Engineer: The target is a TY-Chap N-terminal domain-containing protein from unclassified Chloroflexota. Its site spans several strands and nearby loops, mixing hydrophobic side chains with acidic ones.

The target sequence is: MTRDERIALFKRDLEALMPEEDAMVLFNLAHDEDTFAQFSHVGPGEPLLCEVSNRSEGLNAHSLDTDQVAKLRAFGYEIPSPHHQANPHKDYAGDLGALAEEIEQIFRTVFGAPEDYDVESSGVMW

The starting minibinder, 63 residues long, is: MKIEDLARFLTENFPDLEIEGENEDQGLLKVVYEGQAYYVVLRERKGKFRVNVFPRRLTEKDR

Backbone model:
């Protein structure tokens, strides 16, 4: 996929999520379902809950290195204790186009996805 | 495995777990356990099943 195709897909499904109550959408790398960004919405007028994969396997601590953590913090994510399986997360109430571009940057720069990577969307689930 | 089987497994093994919603077509359960809400996502790919659990915020009505 191209960069513009991925950003359009992210924006499309984020826009579809915003009017829903108690709903979510999941984006993952096509070749690695353990690398994902997940978004949920409690209802209209509320911020999105944004999450990105900590790449945890089972009961172990997250596998994010210090550089990945620093980059995610620069995007405003809170990084849970390394002893928990909780994902990096934040609230978001801004422009969805900007969020779609941020998701692209996270896959490319935090998770090292190649320039031509493919992404899968669950579509909005409720 | 079907979403109904997963829901049954959860309620049988976690007595205080409540199923608040089920969407079989999407493989989604909405659950509450020990005062915390979760999305449980069941996905099938090439005959294998994957289960993901995500935090779920409760609405004012659920609290």
């Amino acid at each position: 996929m191209t960069r513009d195709e991925r950003i359009a897909l992210f924006k499309r499904d984020l826009e579809a999520l915003m009017p829903e109550e108690d709903a979510m959408v999941l984006f993952n790398l096509a070749h690695d379902e353990d690398t994902f960004a997940q978004f949920s919405h409690v209802g209209p007028g509320e911020p999105l809950l944004c999450e990105v994969s900590n790449r945890s396997e089972g009961l172990n601590a997250h596998s994010l290195d210090t550089d990945q953590v620093a980059k995610l913090r620069a995007f405003g994510y809170e990084i849970p204790s390394p002893h928990h399986q909780a994902n990096p997360h934040k609230d978001y109430a801004g422009d969805l186009g900007a969020l779609a571009e941020e998701i692209e940057q996270i896959f490319r720069t935090v998770f090292g996805a190649p320039e031509d990577y493919d992404v899968e969307s669950s579509g909005v689930m409720w | 495995m079907k979403i109904e089987d997963l829901a049954r497994f959860l309620t049988e093994n976690f007595p205080d777990l409540e199923i608040e919603g089920e969407n079989e077509d999407q493989g989604l359960l909405k659950v509450v356990y020990e005062g915390q809400a979760y999305y449980v996502v069941l996905r099938e790919r090439k005959g294998k099943f994957r289960v993901n659990v995500f935090p779920r915020r409760l609405t004012e009505k659920d609290r």

Analyst: Nothing here comes from an assay; every structure and every effect on binding is a model's prediction. Each mutant is compared with the parent sequence, meaning the best binder so far.

Engineer: How does Arg45Tyr, in the binder's third strand, change binding?

Analyst: It's predicted to erode binding severely. Arg45 forms salt bridges with target Glu33 and Glu120, whereas the mutant has no reliable placement on the target. Tyrosine is neutral, so it probably cannot replace that attraction to the acids.

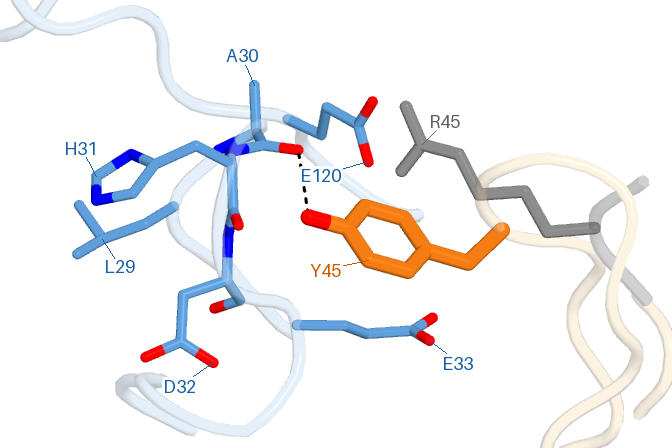
Arg45Tyr near target Glu33 and Glu120, with the old side chain gray, the new one orange and target residues blue. Dashes in these pictures mark polar contacts in a single prediction; the text counts only contacts that most of the models share.

Engineer: How does Leu28Lys, in the second strand, alter the interaction?

Analyst: The predicted interaction is greatly diminished. Leu28 rests against target Met125 and Trp126, and with lysine no convincing complex emerges. A charged group likely suits those greasy neighbours poorly, since burying it means stripping away water.

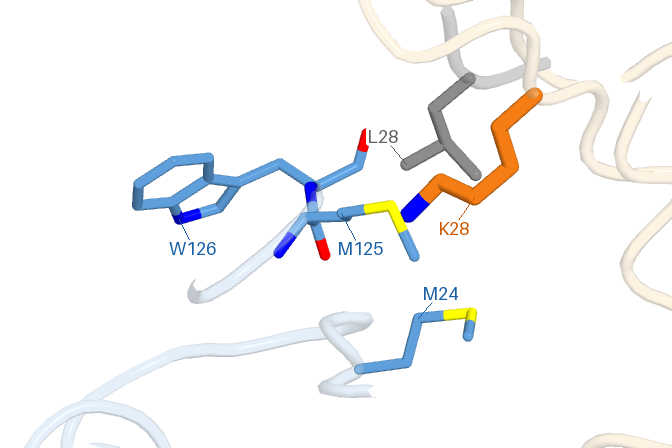
Leu28Lys beside target Met24, Met125 and Trp126.

Engineer: Does Phe54Val, in the fourth strand, raise, lower or preserve binding?

Analyst: It lowers predicted binding. The ring covers target Met24, Leu26, Phe36 and Gln38, while valine reaches only Met24 and Gln38. New contacts elsewhere, including binder Asn52 against target Leu26, apparently don't make up for the lost coverage.

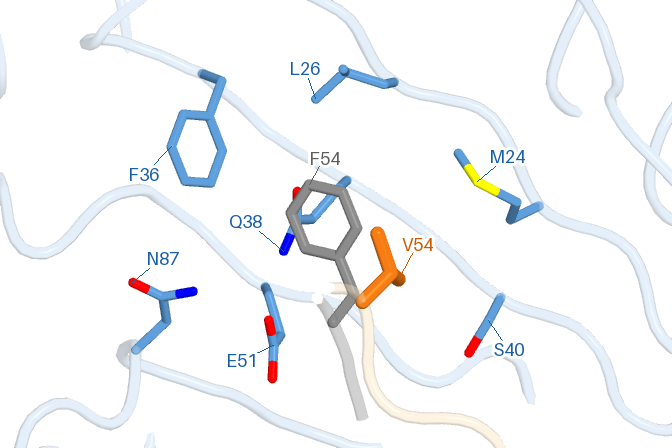
Phe54Val among target Met24, Leu26, Phe36 and Gln38.

Engineer: Does Leu28Ile improve binding, or is it a liability?

Analyst: It's predicted to be a serious liability. Leucine's fit against target Met125 and Trp126 gives way to an uncertain binding arrangement. Isoleucine is just as hydrophobic but branches nearer the backbone, which suggests that shape matters here too.

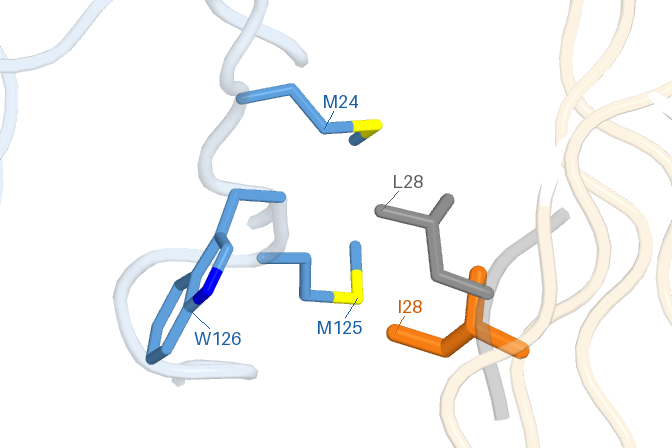
Leu28Ile next to target Met24, Met125 and Trp126.

Engineer: How does Gly27Tyr/Phe54Asn stack up against the parent sequence?

Analyst: Far behind on predicted binding, with no dependable bound structure. In the parent, Gly27 in the second strand only grazes target Met125, while Phe54 covers the patch around target Leu26 and Phe36. Tyrosine may crowd its surroundings, and polar asparagine may suit that patch badly, but their effects can't be separated.

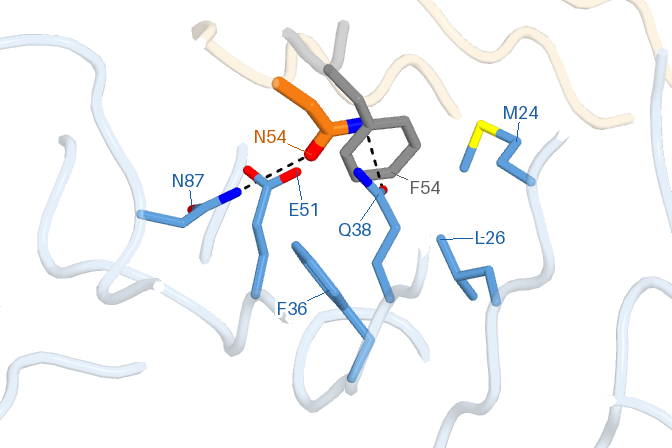
Phe54Asn with target Met24, Leu26, Phe36 and Gln38.

Engineer: What does Tyr39Phe, in the third strand, do to binding?

Analyst: It boosts predicted binding, and this mutant becomes the parent sequence. The ring still lies against target Asp22, Ala23, Met24 and Ser40, although the hydrogen bonds to Asp22 and the Ala23 backbone go. Perhaps those bonds don't repay the cost of taking tyrosine's hydroxyl out of water.

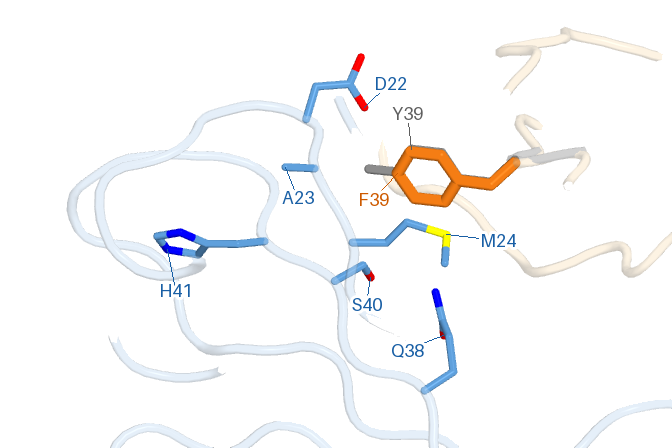
Tyr39Phe beside target Asp22, Ala23, Met24 and Ser40.

Engineer: How does Arg57Glu, in the loop after the fourth strand, affect the interaction?

Analyst: The modelled interaction is sharply diminished. Arg57 touches target Leu49 and forms a salt bridge with Asp91, but the mutant can't be placed with confidence. Reversing the charge probably turns attraction into repulsion.

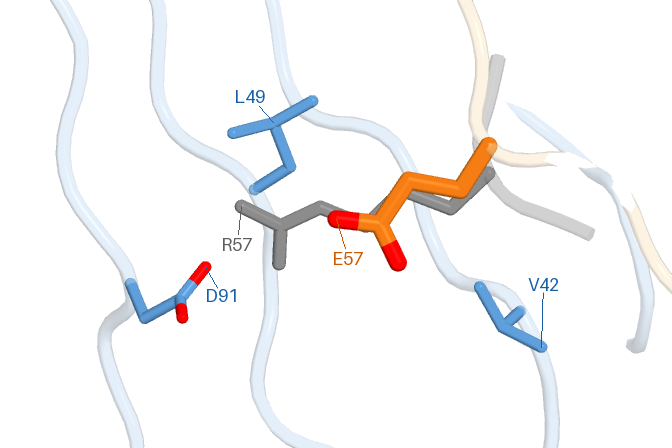
Arg57Glu near target Val42, Leu49 and Asp91.

Engineer: Is binding raised, lowered or preserved by Pro55Leu, in the fourth strand?

Analyst: Raised, in the prediction, so Leu55 joins Phe39 in the parent sequence. Proline contacts target Glu51; leucine keeps that contact, adds a backbone hydrogen bond to it and reaches target His89. Binder Phe54 now meets Glu51 too. Leucine offers a longer side chain and the backbone NH that proline lacks, and either could help.

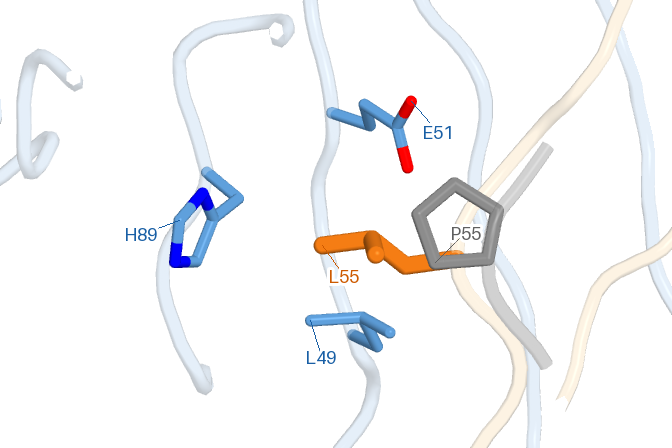
Pro55Leu with target Leu49, Glu51 and His89.

Engineer: Is Arg43Met, in the third strand, an improvement or a liability?

Analyst: A major liability for predicted binding. Arginine hydrogen-bonds to target Asn28, whereas methionine settles against target Met125. The binder shifts, and its Gln26 loses its hold on target Val124, Met125 and Trp126. A polar contact at position 43 may help keep the whole binder aligned.

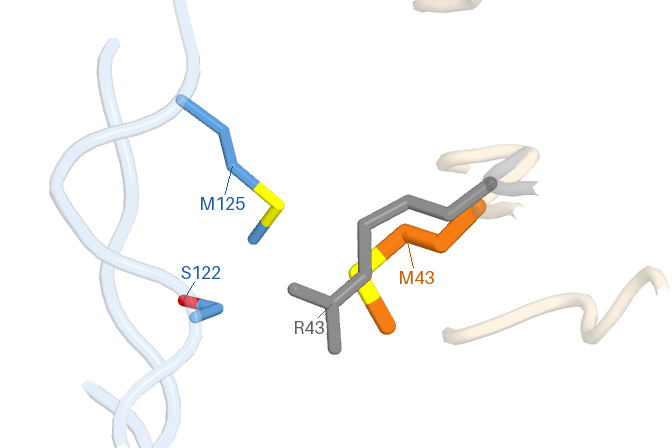
Arg43Met near target Ser122 and Met125, with the old binder laid onto the new pose.

Engineer: Where does Lys30Asp, in the second strand, stand against the parent sequence?

Analyst: Far behind it in computed binding. Lys30 makes a salt bridge and a hydrogen bond with target Asp22 and leans on target Trp126. Aspartate makes no lasting contact, plausibly because it is short and repelled by Asp22. Binder Gln26 again lets go, though binder Lys46 gains a salt bridge to target Glu120.

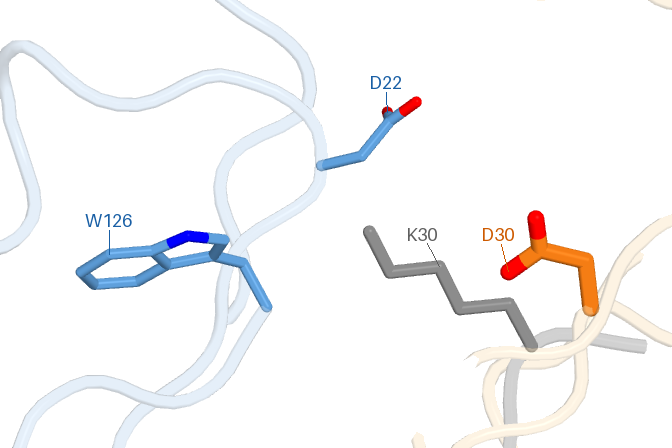
Lys30Asp beside target Asp22 and Trp126.

Engineer: How does the loop change Arg56Met affect binding?

Analyst: It's expected to erode binding. Methionine still touches target Asp22 but cannot keep arginine's salt bridge, and binder Lys30 loses its own bridge to that acid. Binder Arg57 pairs with Asp22 instead, seemingly without compensating fully.

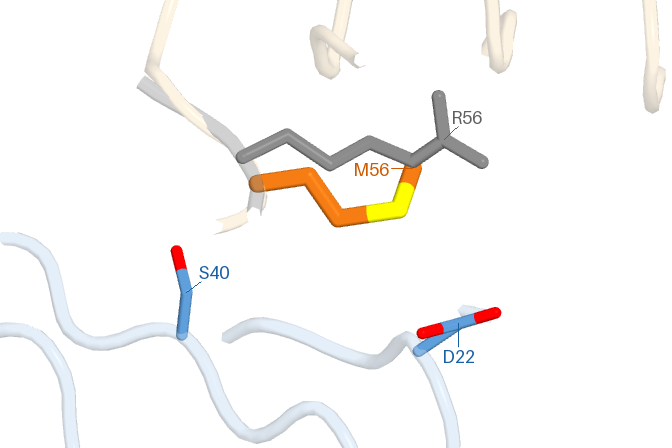
Arg56Met near target Asp22 and Ser40.

Engineer: What happens to the interaction with Arg57Lys?

Analyst: It's essentially unaltered in the prediction, and the parent sequence keeps arginine. Lysine retains the contacts with target Val42 and Leu49 and the salt bridge to Asp91. Either long, positive side chain appears to serve.

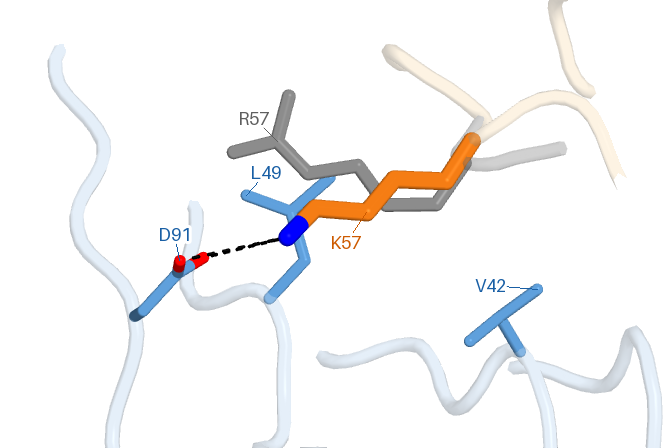
Arg57Lys with target Val42, Leu49 and Asp91.

Engineer: Does Arg43Lys/Arg45Lys raise, lower or preserve binding?

Analyst: It roughly preserves predicted binding, and isn't carried forward. Lys43 keeps the hydrogen bond to target Asn28 and gains a salt bridge to Glu33. Lys45 gives up target Ala30 and Glu33 but still pairs with Glu120. Both acids thus keep a positive partner, which may be enough.

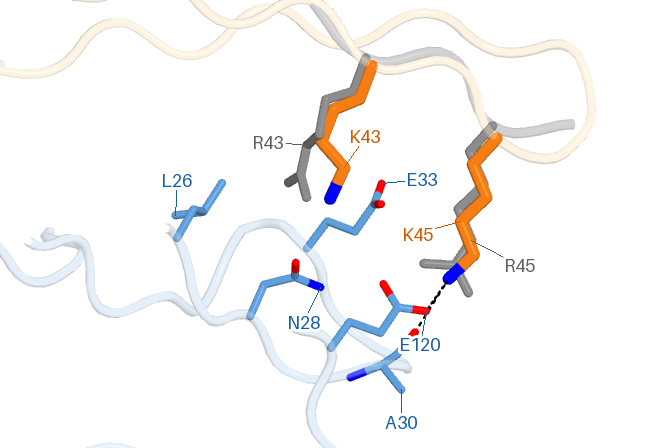
Arg43Lys/Arg45Lys near target Asn28, Ala30, Glu33 and Glu120.

Engineer: Does Val53Ile, in the fourth strand, help or hurt?

Analyst: Neither; it's predicted to be about neutral, so valine stays. Both side chains only brush target Glu51 and Asn87, so the extra carbon presumably has little to engage.

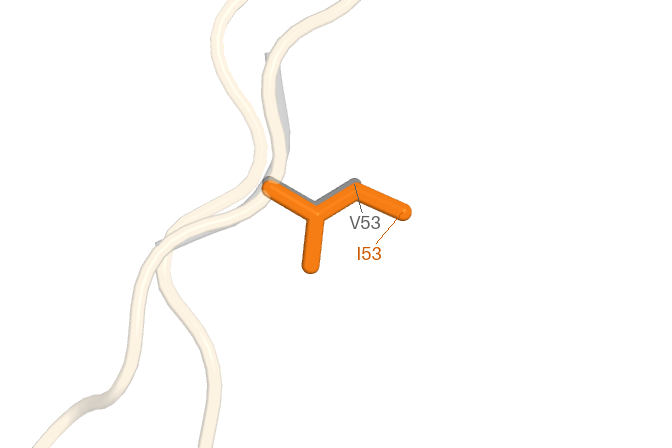
Val53Ile, with no target residue close enough to be drawn.

Engineer: How does Phe39Val compare with the parent sequence?

Analyst: It falls far behind on modelled binding. Of target Asp22, Ala23, Met24 and Ser40, valine retains only Met24. Binder Lys30 also parts from target Trp126, and binder Val41 from target Met125. Taken with the tyrosine comparison, this suggests a preference for a broad, nonpolar ring.

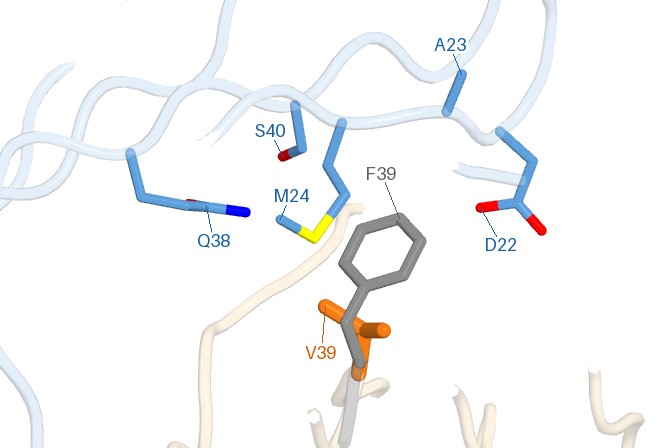
Phe39Val beside target Asp22, Ala23, Met24 and Ser40.

Engineer: How does Leu28Phe change binding?

Analyst: It erodes predicted binding. Like leucine, the ring contacts target Met125 and Trp126, but binder Val41 and Lys30 lose their respective contacts with those residues. The extra bulk may disturb the fit of its neighbours.

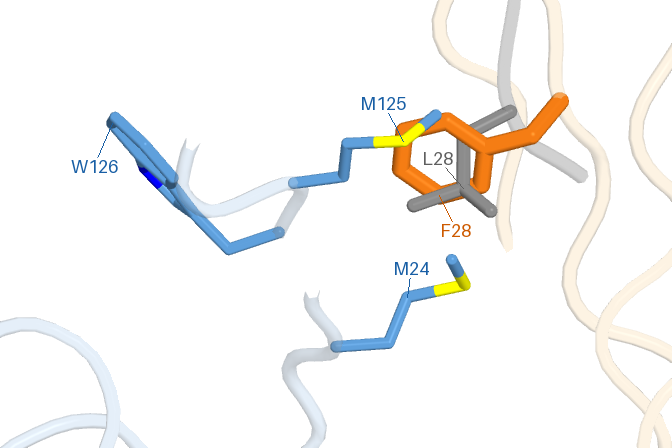
Leu28Phe with target Met24, Met125 and Trp126.

Engineer: How does Arg43Leu/Arg56Lys alter the interaction?

Analyst: The computed interaction is greatly diminished. Position 43 trades its hydrogen bond to target Asn28 for contact with Met125, and Lys56 only skims target Asp22, losing the salt bridge. The binder shifts, and its Gln26 loses its hydrogen bonds to the target backbone. That resembles Arg43Met, though either change could contribute here.

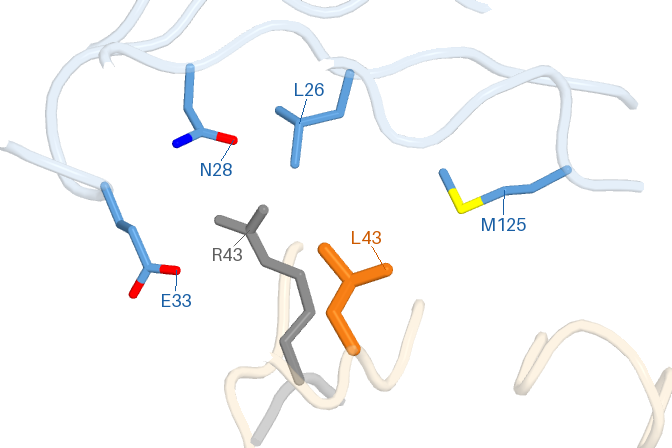
Arg43Leu among target Leu26, Asn28, Glu33 and Met125.

Engineer: Does Arg43Lys/Arg57His raise binding, lower it or preserve it?

Analyst: It's predicted to lower it steeply. Lys43 swaps the hydrogen bond to target Asn28 for a salt bridge with Glu33. His57 keeps target Val42 but loses Leu49 and Asp91. Since Lys43 is tolerated alongside Lys45, the shorter, mostly neutral histidine is the likelier cause, but no mutant isolates it.

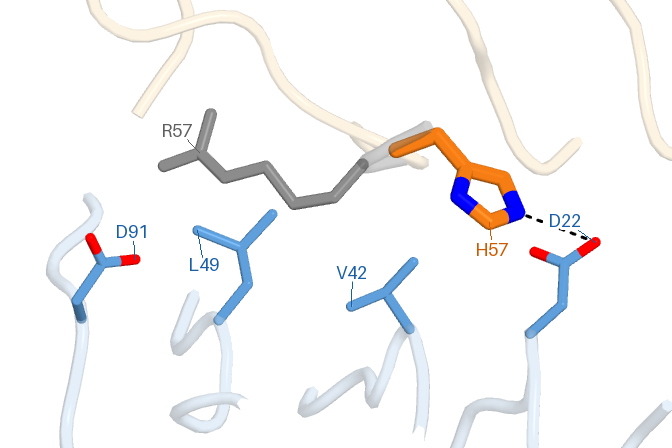
Arg57His near target Val42, Leu49 and Asp91.

Engineer: Does Glu20Ala/Arg50Asn improve binding, or is it a liability?

Analyst: It improves predicted binding, and both changes enter the parent sequence. Position 20, in the first strand, has no stable target contact before or after. Position 50, in the fourth, exchanges salt bridges with target Glu33 and Asp34 for a hydrogen bond to Asp34, while binder Arg43 comes to rest against Glu33. These contacts don't clearly explain the gain, and neither change can be credited alone.

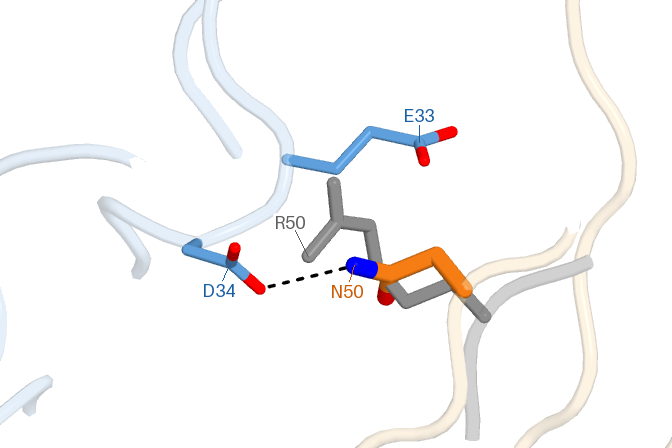
Arg50Asn beside target Glu33 and Asp34.

Engineer: Which design comes out best overall?

Analyst: The one carrying Glu20Ala/Tyr39Phe/Arg50Asn/Pro55Leu. Its predicted binding is far better than the starting design's, and its interface is modelled with confidence.

Its sequence is: MKIEDLARFLTENFPDLEIAGENEDQGLLKVVYEGQAYFVVLRERKGKFNVNVFLRRLTEKDR

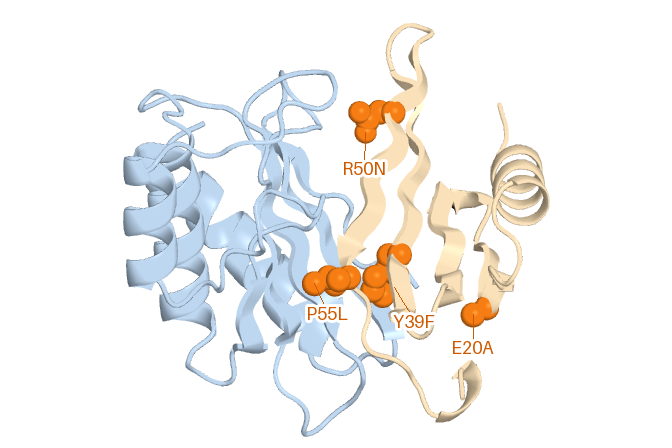
The final complex, with the target pale blue, the binder pale orange and the Glu20Ala/Tyr39Phe/Arg50Asn/Pro55Leu side chains as orange spheres.

Engineer: So what does this target want from a binder?

Analyst: The predictions favor a closely fitted hydrophobic centre. On the binder, that means phenylalanine at 39 against target Ala23 and Met24, phenylalanine at 54 over target Leu26 and Phe36, leucine at 28 against target Met125 and Trp126, and leucine at 55 beside target Glu51 and His89.

Around that centre, they favor long, positive binder side chains: Lys30 and Arg56 for target Asp22, arginine or lysine at 57 for target Asp91, and arginines or lysines at 43 and 45 for target Asn28, Glu33 and Glu120. Not every salt bridge seems necessary, since the best design has Asn50, together with Ala20. It also keeps binder Asn23 and Gln26 hydrogen-bonded to the target backbone around Trp126, though no mutant tests them directly.

The predictions argue against shrinking the rings at 39 and 54, replacing Leu28 even with isoleucine or phenylalanine, putting neutral side chains at 43, 45 or 56, and placing acids at 30 or 57, where they would face the target's own.